# Mutating a minibinder against a RelE/ParE family toxin

The starting design is a 79-residue minibinder that rests its third and fourth helices on a largely helical face of its target, a type II toxin-antitoxin system RelE/ParE family toxin from Bacteroidota.

Target sequence: MALKIIWNKRALNNFNKILDYLEHSFGEQTAKSFVVRSYNIIEQLSENPNLGSLELKAKNIRGILISKHNRLFYRLTEEEIILLNFFDIRQKPKKKKY

Starting design: MAMREARRLARRLASGSVTDPREIERIARRLKRYAREIRRELERNPDPELSRFLRRLVMALDLYDEFGPPIFFFFISAQ

The predicted pose of the binder on its target:
């Protein structure tokens, strides 16, 4: 049974910032490809939620690469996958991942 | 006004709260009409925020045929 996907505000905001960057720097088709890649990975997570690497056991937070430069961090509950952040791995080490 | 209403409709589709296929298609057609209205408004009054919204809306409508209503959540900013 597929888990419900919940987007927190930070994840949605950063997803849109990535799209803005891709559209501006590489054009609409590149941004569209990122959307499709993200959608497919999120669908896979809804059916196989342990696919990402465990990041914080106590809160059941996992991470998975979306692309070369972007990781998706999410939390698992019994019924939900909570998308916490789309994180650019080139950012300063002090930036919160989740 | 068109951007705000289109955002509301896209969120309805993304939420999964509308399950009737006929209603889903009616909403998608309304979104296409809003996209045309927004394009006409931008031709008269360029605006970066509205332009960005239109690009997102058009992208979502292009992908809708393959991925269905959930694709709209990815392109529309939350509150």
């Amino acid at each position: 049974m597929a888990l419900k996907i919940i987007w927190n505000k930070r994840a949605l905001n950063n997803f849109n910032k990535i799209l803005d960057y891709l559209e501006h720097s590489f054009g609409e088709q590149t941004a569209k490809s990122f959307v499709v890649r993200s959608y497919n990975i999120i669908e896979q997570l809804s059916e196989n939620p342990n696919l990402g690497s465990l990041e914080l056991k106590a809160k059941n937070i996992r991470g998975i690469l979306i692309s070369k430069h972007n990781r998706l961090f999410y939390r698992l509950t019994e019924e939900e996958i909570i998308l916490l952040n789309f994180f650019d791995i080139r950012q300063k080490p002090k930036k919160k991942k989740y | 006004m068109a951007m705000r209403e289109a955002r509301r409709l896209a969120r309805r589709l993304a939420s999964g709260s509308v399950t009737d296929p006929r209603e889903i298609e009616r909403i998608a057609r309304r979104l296409k009409r809003y996209a045309r209205e927004i394009r006409r408004e931008l031709e008269r009054n360029p605006d970066p925020e509205l332009s960005r919204f239109l690009r997102r809306l058009v992208m979502a409508l292009d992908l809708y045929d393959e991925f269905g209503p959930p694709i709209f959540f990815f392109f529309i900013s939350a509150q």

Binder Arg52, Arg55 and Arg56 pair with an acidic patch formed by target Asp20 and Glu23, while binder Phe74 sits among hydrophobic side chains. No experiment supports the structures or binding outcomes here; all are predictions. Each mutant alters the best binder so far, called the parent, and is compared with it.

## Phe53 to Trp and Pro70 to Gly

Phe53 has no stable target contact, and Pro70 only grazes target Tyr39. What happens when they become tryptophan and glycine?

Result: The pair is predicted to be strongly beneficial, and the mutant becomes the parent. Neither new residue holds a contact, but binder Ile71 gains target Val35 and binder Phe73 gains target Leu12. The fourth helix may settle differently.

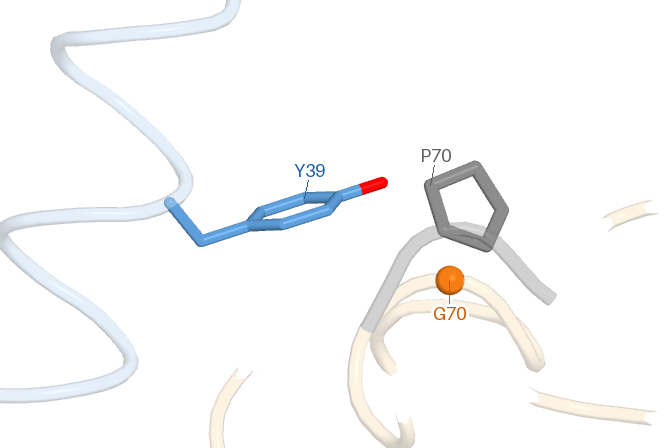
Pro70 to Gly, with the old side chain gray, the new residue orange and target Tyr39 blue. Each close-up shows one of several predicted models, with close polar atoms joined by dashes; a bond that most other predictions lack is treated as absent in the text.

## Met59 to His and Gln79 to Arg

Met59 lies against target Glu28 and Lys32, and the terminal Gln79 hydrogen-bonds to target Asn16. How do histidine and arginine fare?

Result: They are predicted to be strongly deleterious. The mutant cannot be placed reliably on the target, so no contacts explain why.

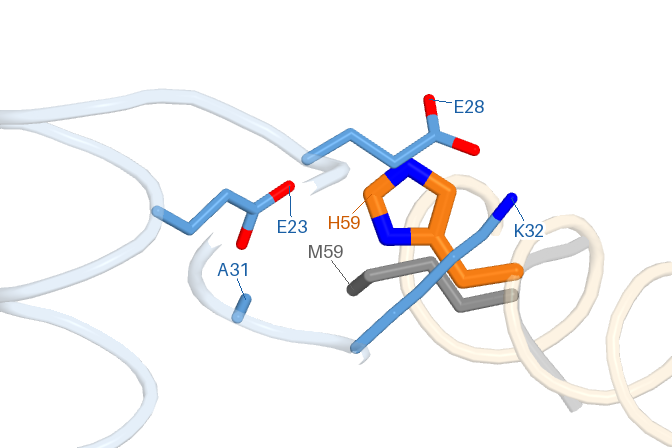
Met59 to His, overlaid on the parent's pose, near target Glu28 and Lys32.

## Leu63 to Ile and Phe67 to Ala

Leu63 touches target Lys32 and Val36, while Phe67 covers target Val36 and Tyr39. What comes of reshaping one and shortening the other?

Result: This mutant is predicted to be deleterious. Ile63 trades target Val36 for Val35, and Ala67 makes no lasting contact, probably leaving hydrophobic surface uncovered.

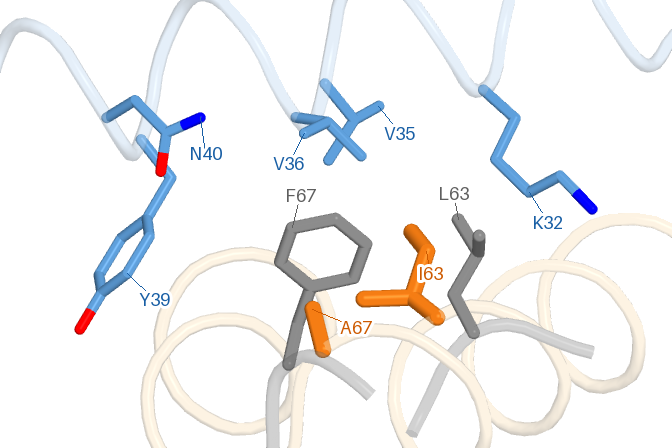
Leu63 to Ile and Phe67 to Ala, with target Lys32, Val35, Val36 and Tyr39.

## Phe74 to Tyr and Gln79 to Asn

Phe74 nestles among target Trp7, Phe15, Val35, Ser38, Tyr39 and Ile42, and Gln79 bonds to target Asn16. Do an added hydroxyl and a shorter amide matter?

Result: Together they are predicted to be strongly deleterious. Tyr74 keeps only target Trp7, and Asn79 hardly reaches Asn16. The hydroxyl may be costly to bury in this nonpolar pocket.

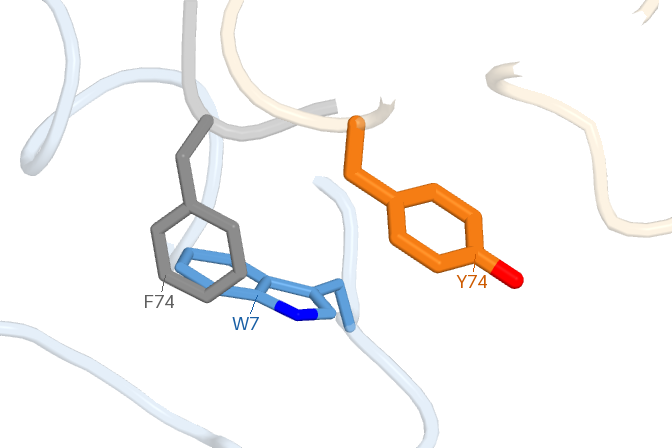
Phe74 to Tyr beside target Trp7, with the parent overlaid on the new pose.

## Phe67 to Tyr and Phe73 to Leu

Phe67 contacts target Val36 and Tyr39, and Phe73 contacts target Trp7 and Leu12. What if they become tyrosine and leucine?

Result: The change is predicted to be beneficial, and both mutations carry forward. Tyr67 keeps target Val36, while Leu73 has no regular partner. The gain may be indirect, as salt bridges form from binder Arg56 to target Glu23 and from binder Glu66 to target Lys32, although binder Arg55 loses its own.

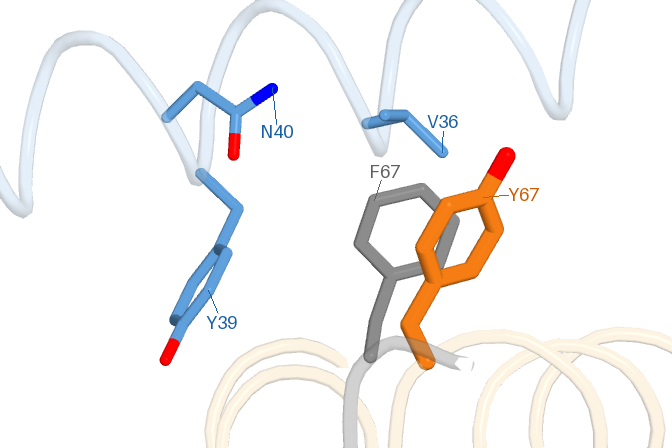
Phe67 to Tyr, with target Val36, Tyr39 and Asn40.

## Phe74 to Tyr and Gln79 to Lys

Phe74 now touches target Trp7, Phe15, Tyr39 and Ile42, and Gln79 still bonds to target Asn16. How does tyrosine do when paired with lysine?

Result: The combination is predicted to be strongly deleterious. Tyr74 loses target Phe15, and Lys79 loses the hydrogen bond. The hydroxyl is again suspect, but both Tyr74 mutants also replace Gln79.

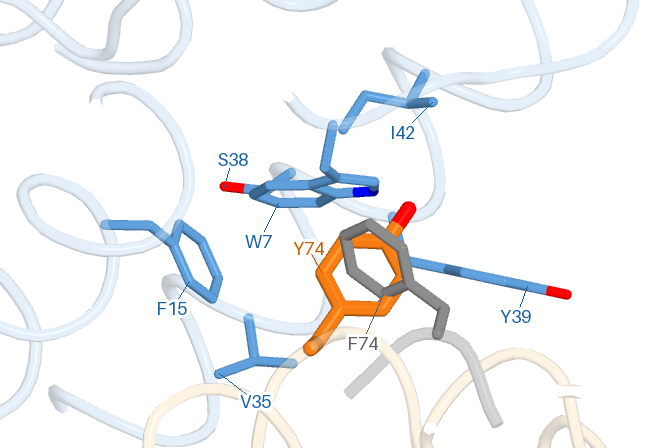
Phe74 to Tyr among target Trp7, Phe15, Tyr39 and Ile42, with the parent overlaid on the new pose.

## Arg56 to Ile and Tyr67 to Phe

Arg56 bridges target Asp20 and Glu23, bonds to Asn16 and leans on Leu19; Tyr67 touches target Val36. What if both become nonpolar?

Result: The effect is predicted to be strongly deleterious, and no dependable pose emerges. Earlier parents carry Phe67, so losing the arginine's polar network is the likelier cause.

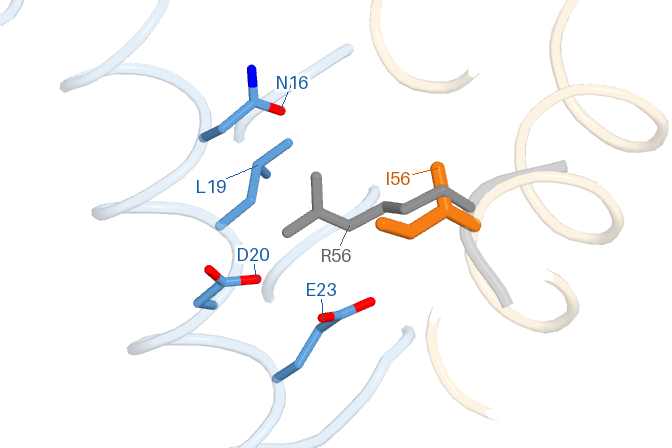
Arg56 to Ile, overlaid on the parent's pose, with target Asn16, Leu19, Asp20 and Glu23.

## Arg52 to His and Phe74 to Ala

Arg52 forms a salt bridge with target Asp20, and Phe74 fills the pocket beside target Trp7. What do histidine and alanine do here?

Result: These mutations are predicted to be deleterious. His52 hydrogen-bonds to target Asp20, and Ala74 reaches only target Tyr39. A vacated pocket and a lost charge pair could both contribute.

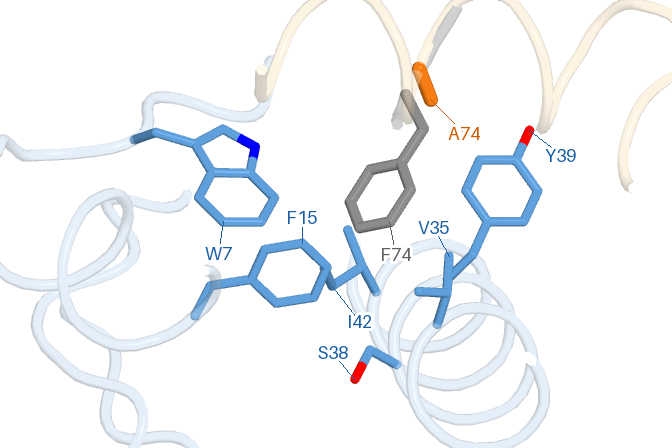
Phe74 to Ala, with target Trp7, Phe15, Tyr39 and Ile42.

## Arg52 to Gln and Gly70 to Tyr

Arg52 pairs with target Asp20, while Gly70 just brushes target Tyr39. What follows from a neutral amide and a large ring?

Result: The mutant is predicted to be strongly deleterious. Gln52 hydrogen-bonds to target Asp20, and Tyr70 bonds to target Trp7 and rests on Tyr39. These additions may not repay the salt bridges lost at binder positions 52 and 66.

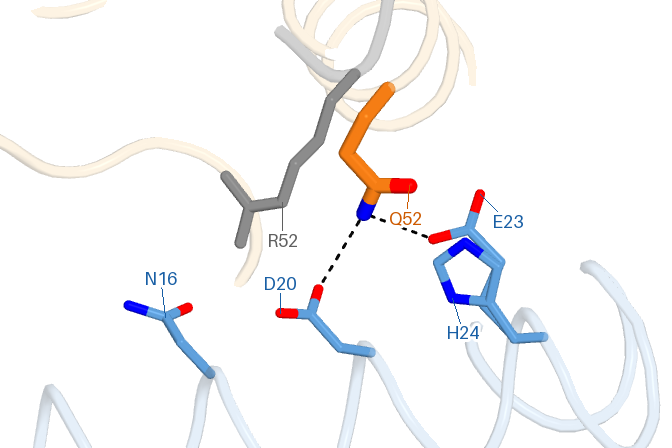
Arg52 to Gln, with target Asn16, Asp20, Glu23 and His24.

## Arg55 to Lys and Arg56 to Glu

Arg55 skims target Glu23 and Glu28, whereas Arg56 bridges target Asp20 and Glu23. What if the first keeps its charge and the second reverses it?

Result: The exchange is predicted to be deleterious. Glu56 disengages, probably repelled by the acidic patch. Lys55 gains a salt bridge to target Glu23, which may soften the loss.

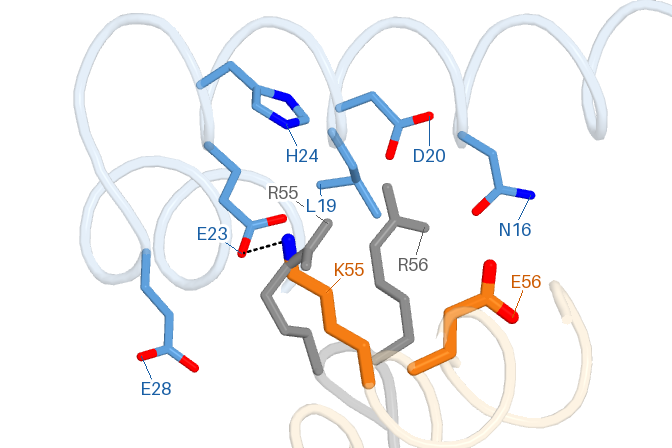
Arg55 to Lys and Arg56 to Glu, with target Asp20, Glu23 and Glu28.

## Ile71 to Pro and Phe75 to Asn

Ile71 touches target Val35, Val36 and Tyr39, and Phe75 touches target Phe15, Leu19 and Val35. How do proline and asparagine compare?

Result: They are predicted to be neutral, and the parent stays. Pro71 keeps only target Tyr39 and Asn75 only target Val35, suggesting that the lost packing is dispensable.

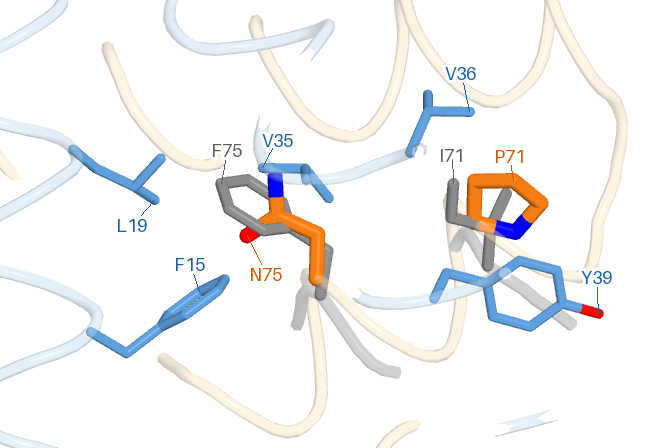
Ile71 to Pro and Phe75 to Asn, with target Phe15, Val35 and Tyr39.

## Phe75 to Met and Ser77 to Asp

Phe75 meets target Phe15, Leu19 and Val35, while Ser77 grazes target Trp7 and Leu12. What do a flexible chain and an acid change?

Result: This pair is predicted to be neutral and is not kept. Met75 retains target Leu19 and Val35, and Asp77 stays peripheral, where its charge can probably remain solvated.

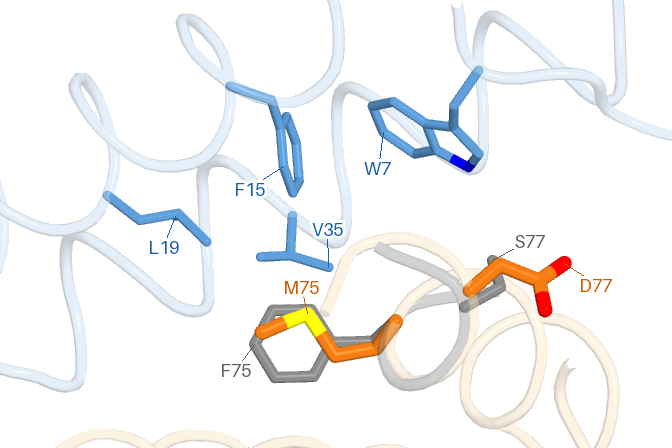
Phe75 to Met and Ser77 to Asp, with target Trp7, Leu19 and Val35.

## Ile71 to His and Phe75 to Leu

Ile71 lies on target Val35, Val36 and Tyr39, and Phe75 on target Phe15, Leu19 and Val35. What happens with histidine and leucine?

Result: Predicted to be beneficial, this mutant becomes the parent. His71 keeps target Val36 and Tyr39 and adds a hydrogen bond to Asn40, while Leu75 touches only target Val35. The new bond is a plausible reason, though neither mutation is tested alone.

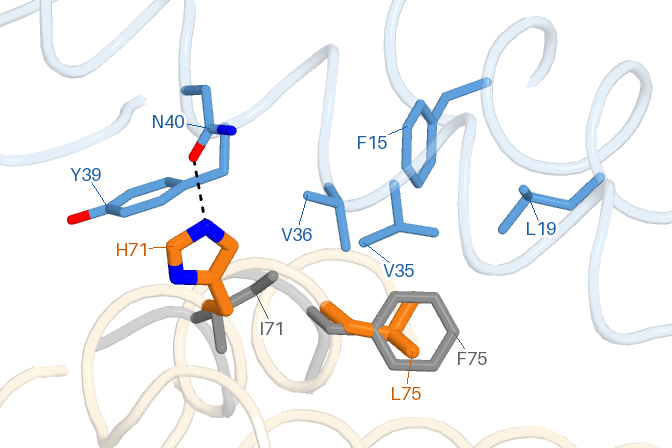
Ile71 to His and Phe75 to Leu, with target Val35, Val36, Tyr39 and Asn40.

## Asp62 to Arg and Ser77 to Ile

Asp62 lightly contacts target Lys32, and Ser77 now hydrogen-bonds to target Trp7. How are arginine and isoleucine received?

Result: They are predicted to be strongly deleterious. Neither maintains a contact. Isoleucine cannot replace the serine's hydrogen bond, and arginine may be unfavorable near target Lys32.

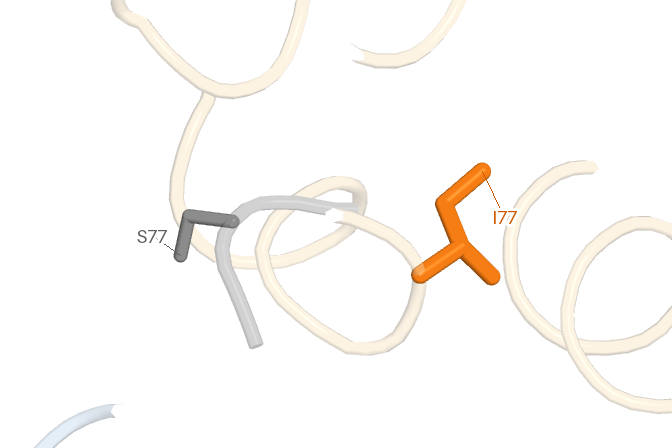
Ser77 to Ile, with the parent overlaid on the new pose and no target residue near enough to draw.

## Arg55 to Met and Arg56 to Asp

Arg55 only skirts target Glu23 and Glu28, while Arg56 engages target Asn16, Leu19, Asp20 and Glu23. What if methionine and aspartate take over?

Result: The substitution is predicted to be strongly deleterious, leaving no trustworthy pose. Removing two positive charges and adding a negative one probably sets the binder against the acidic patch.

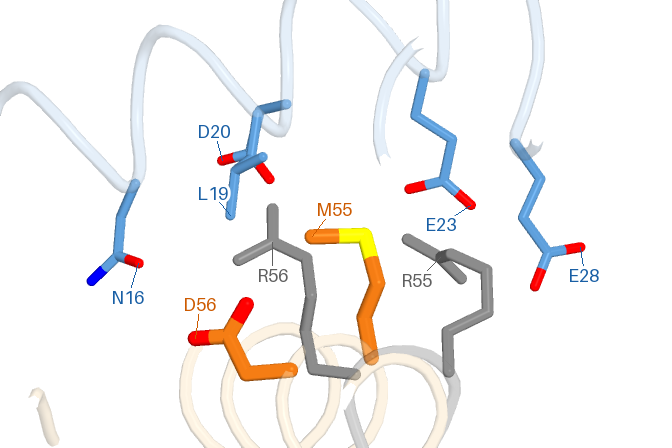
Arg55 to Met and Arg56 to Asp, with target Asp20, Glu23 and Glu28.

## Phe74 to Asn and Ser77 to Met

Phe74 occupies its pocket, now reaching target Ile5 too, and Ser77 bonds to target Trp7. What comes of making the first polar and the second nonpolar?

Result: This is predicted to be strongly deleterious. Asn74 scarcely meets target Tyr39, Met77 has no stable partner, and binder His71 loses target Asn40. A small amide seems a poor substitute for the buried ring.

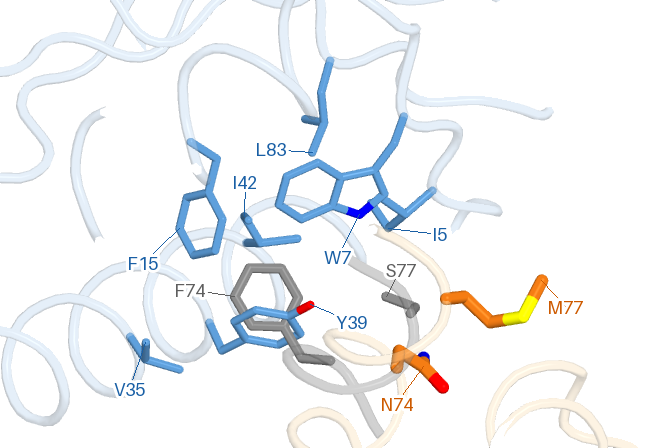
Phe74 to Asn and Ser77 to Met, with target Ile5, Trp7, Phe15 and Tyr39.

## Arg52 to Lys and Ala78 to Leu

Arg52 pairs with target Asp20; Ala78 touches target Trp7 and Phe15 and makes a backbone hydrogen bond to Asn16. Do lysine and leucine shift the balance?

Result: The mutant is predicted to be neutral, so the parent remains. Lys52 preserves the salt bridge and Leu78 adds target Leu12, perhaps offset by binder Ser77 losing its bond to target Trp7.

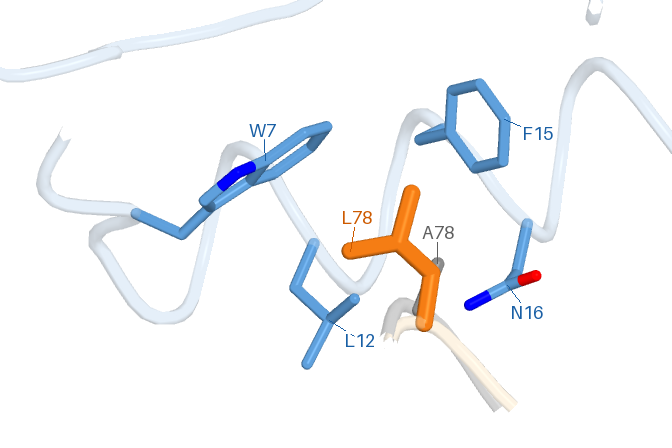
Ala78 to Leu, with target Trp7, Leu12, Phe15 and Asn16.

## Met59 to Tyr and Ala78 to Thr

Met59 rests on target Ala31 and Lys32, and Ala78 on target Trp7 and Phe15. What do larger, hydroxyl-bearing residues bring?

Result: They are predicted to be neutral and are not adopted. Tyr59 adds target Glu28 and a hydrogen bond to Glu23, and Thr78 adds target Leu12. Contacts lost by binder Glu66, Phe74 and Ser77 may cancel these gains.

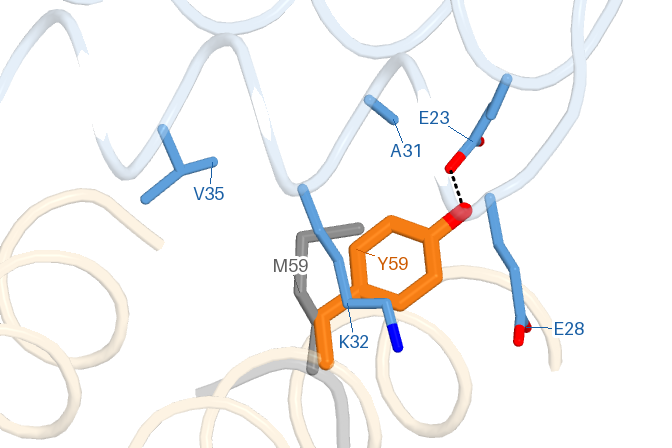
Met59 to Tyr, with target Glu23, Glu28, Ala31 and Lys32.

## What does this target want from a binder?

The best design combines Phe53 to Trp, Phe67 to Tyr, Pro70 to Gly, Ile71 to His, Phe73 to Leu and Phe75 to Leu. It is predicted to be far better than the start, with a confidently modelled interface.

Final design: MAMREARRLARRLASGSVTDPREIERIARRLKRYAREIRRELERNPDPELSRWLRRLVMALDLYDEYGPGHFLFLISAQ

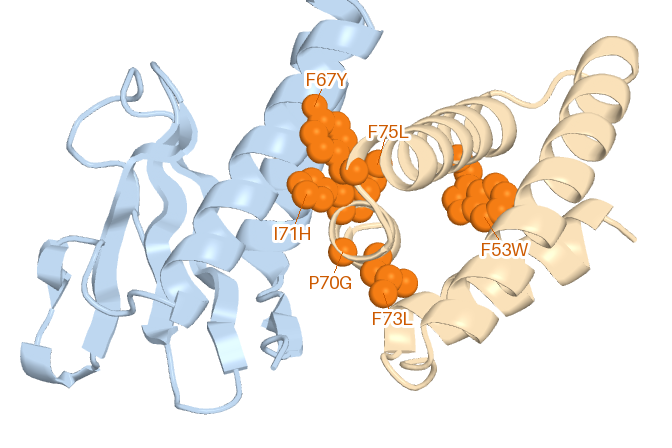
The final complex, with the target pale blue, the binder pale orange and side chains that differ from the start as orange spheres.

Because mutations come in pairs, preferences at single positions are inferred. The predictions favor two anchors on the binder. One is positive charge facing target Asp20 and Glu23, from Arg56 and an arginine or lysine at 52. The other is Phe74, in the pocket lined by target Trp7, Phe15, Tyr39 and Ile42.

Around these, they favor an aromatic ring at binder position 67 over target Val36, glycine at 70, and hydrogen bonds from His71, Ser77 and Gln79 to target Asn40, Trp7 and Asn16, respectively. Binder positions 75 and 78 tolerate varied side chains.

The predictions argue against acidic or nonpolar residues at 56, small or more polar ones at 74, and bulky nonpolar ones at 77. Extra contacts alone do not ensure better predicted binding, since others are often lost in exchange.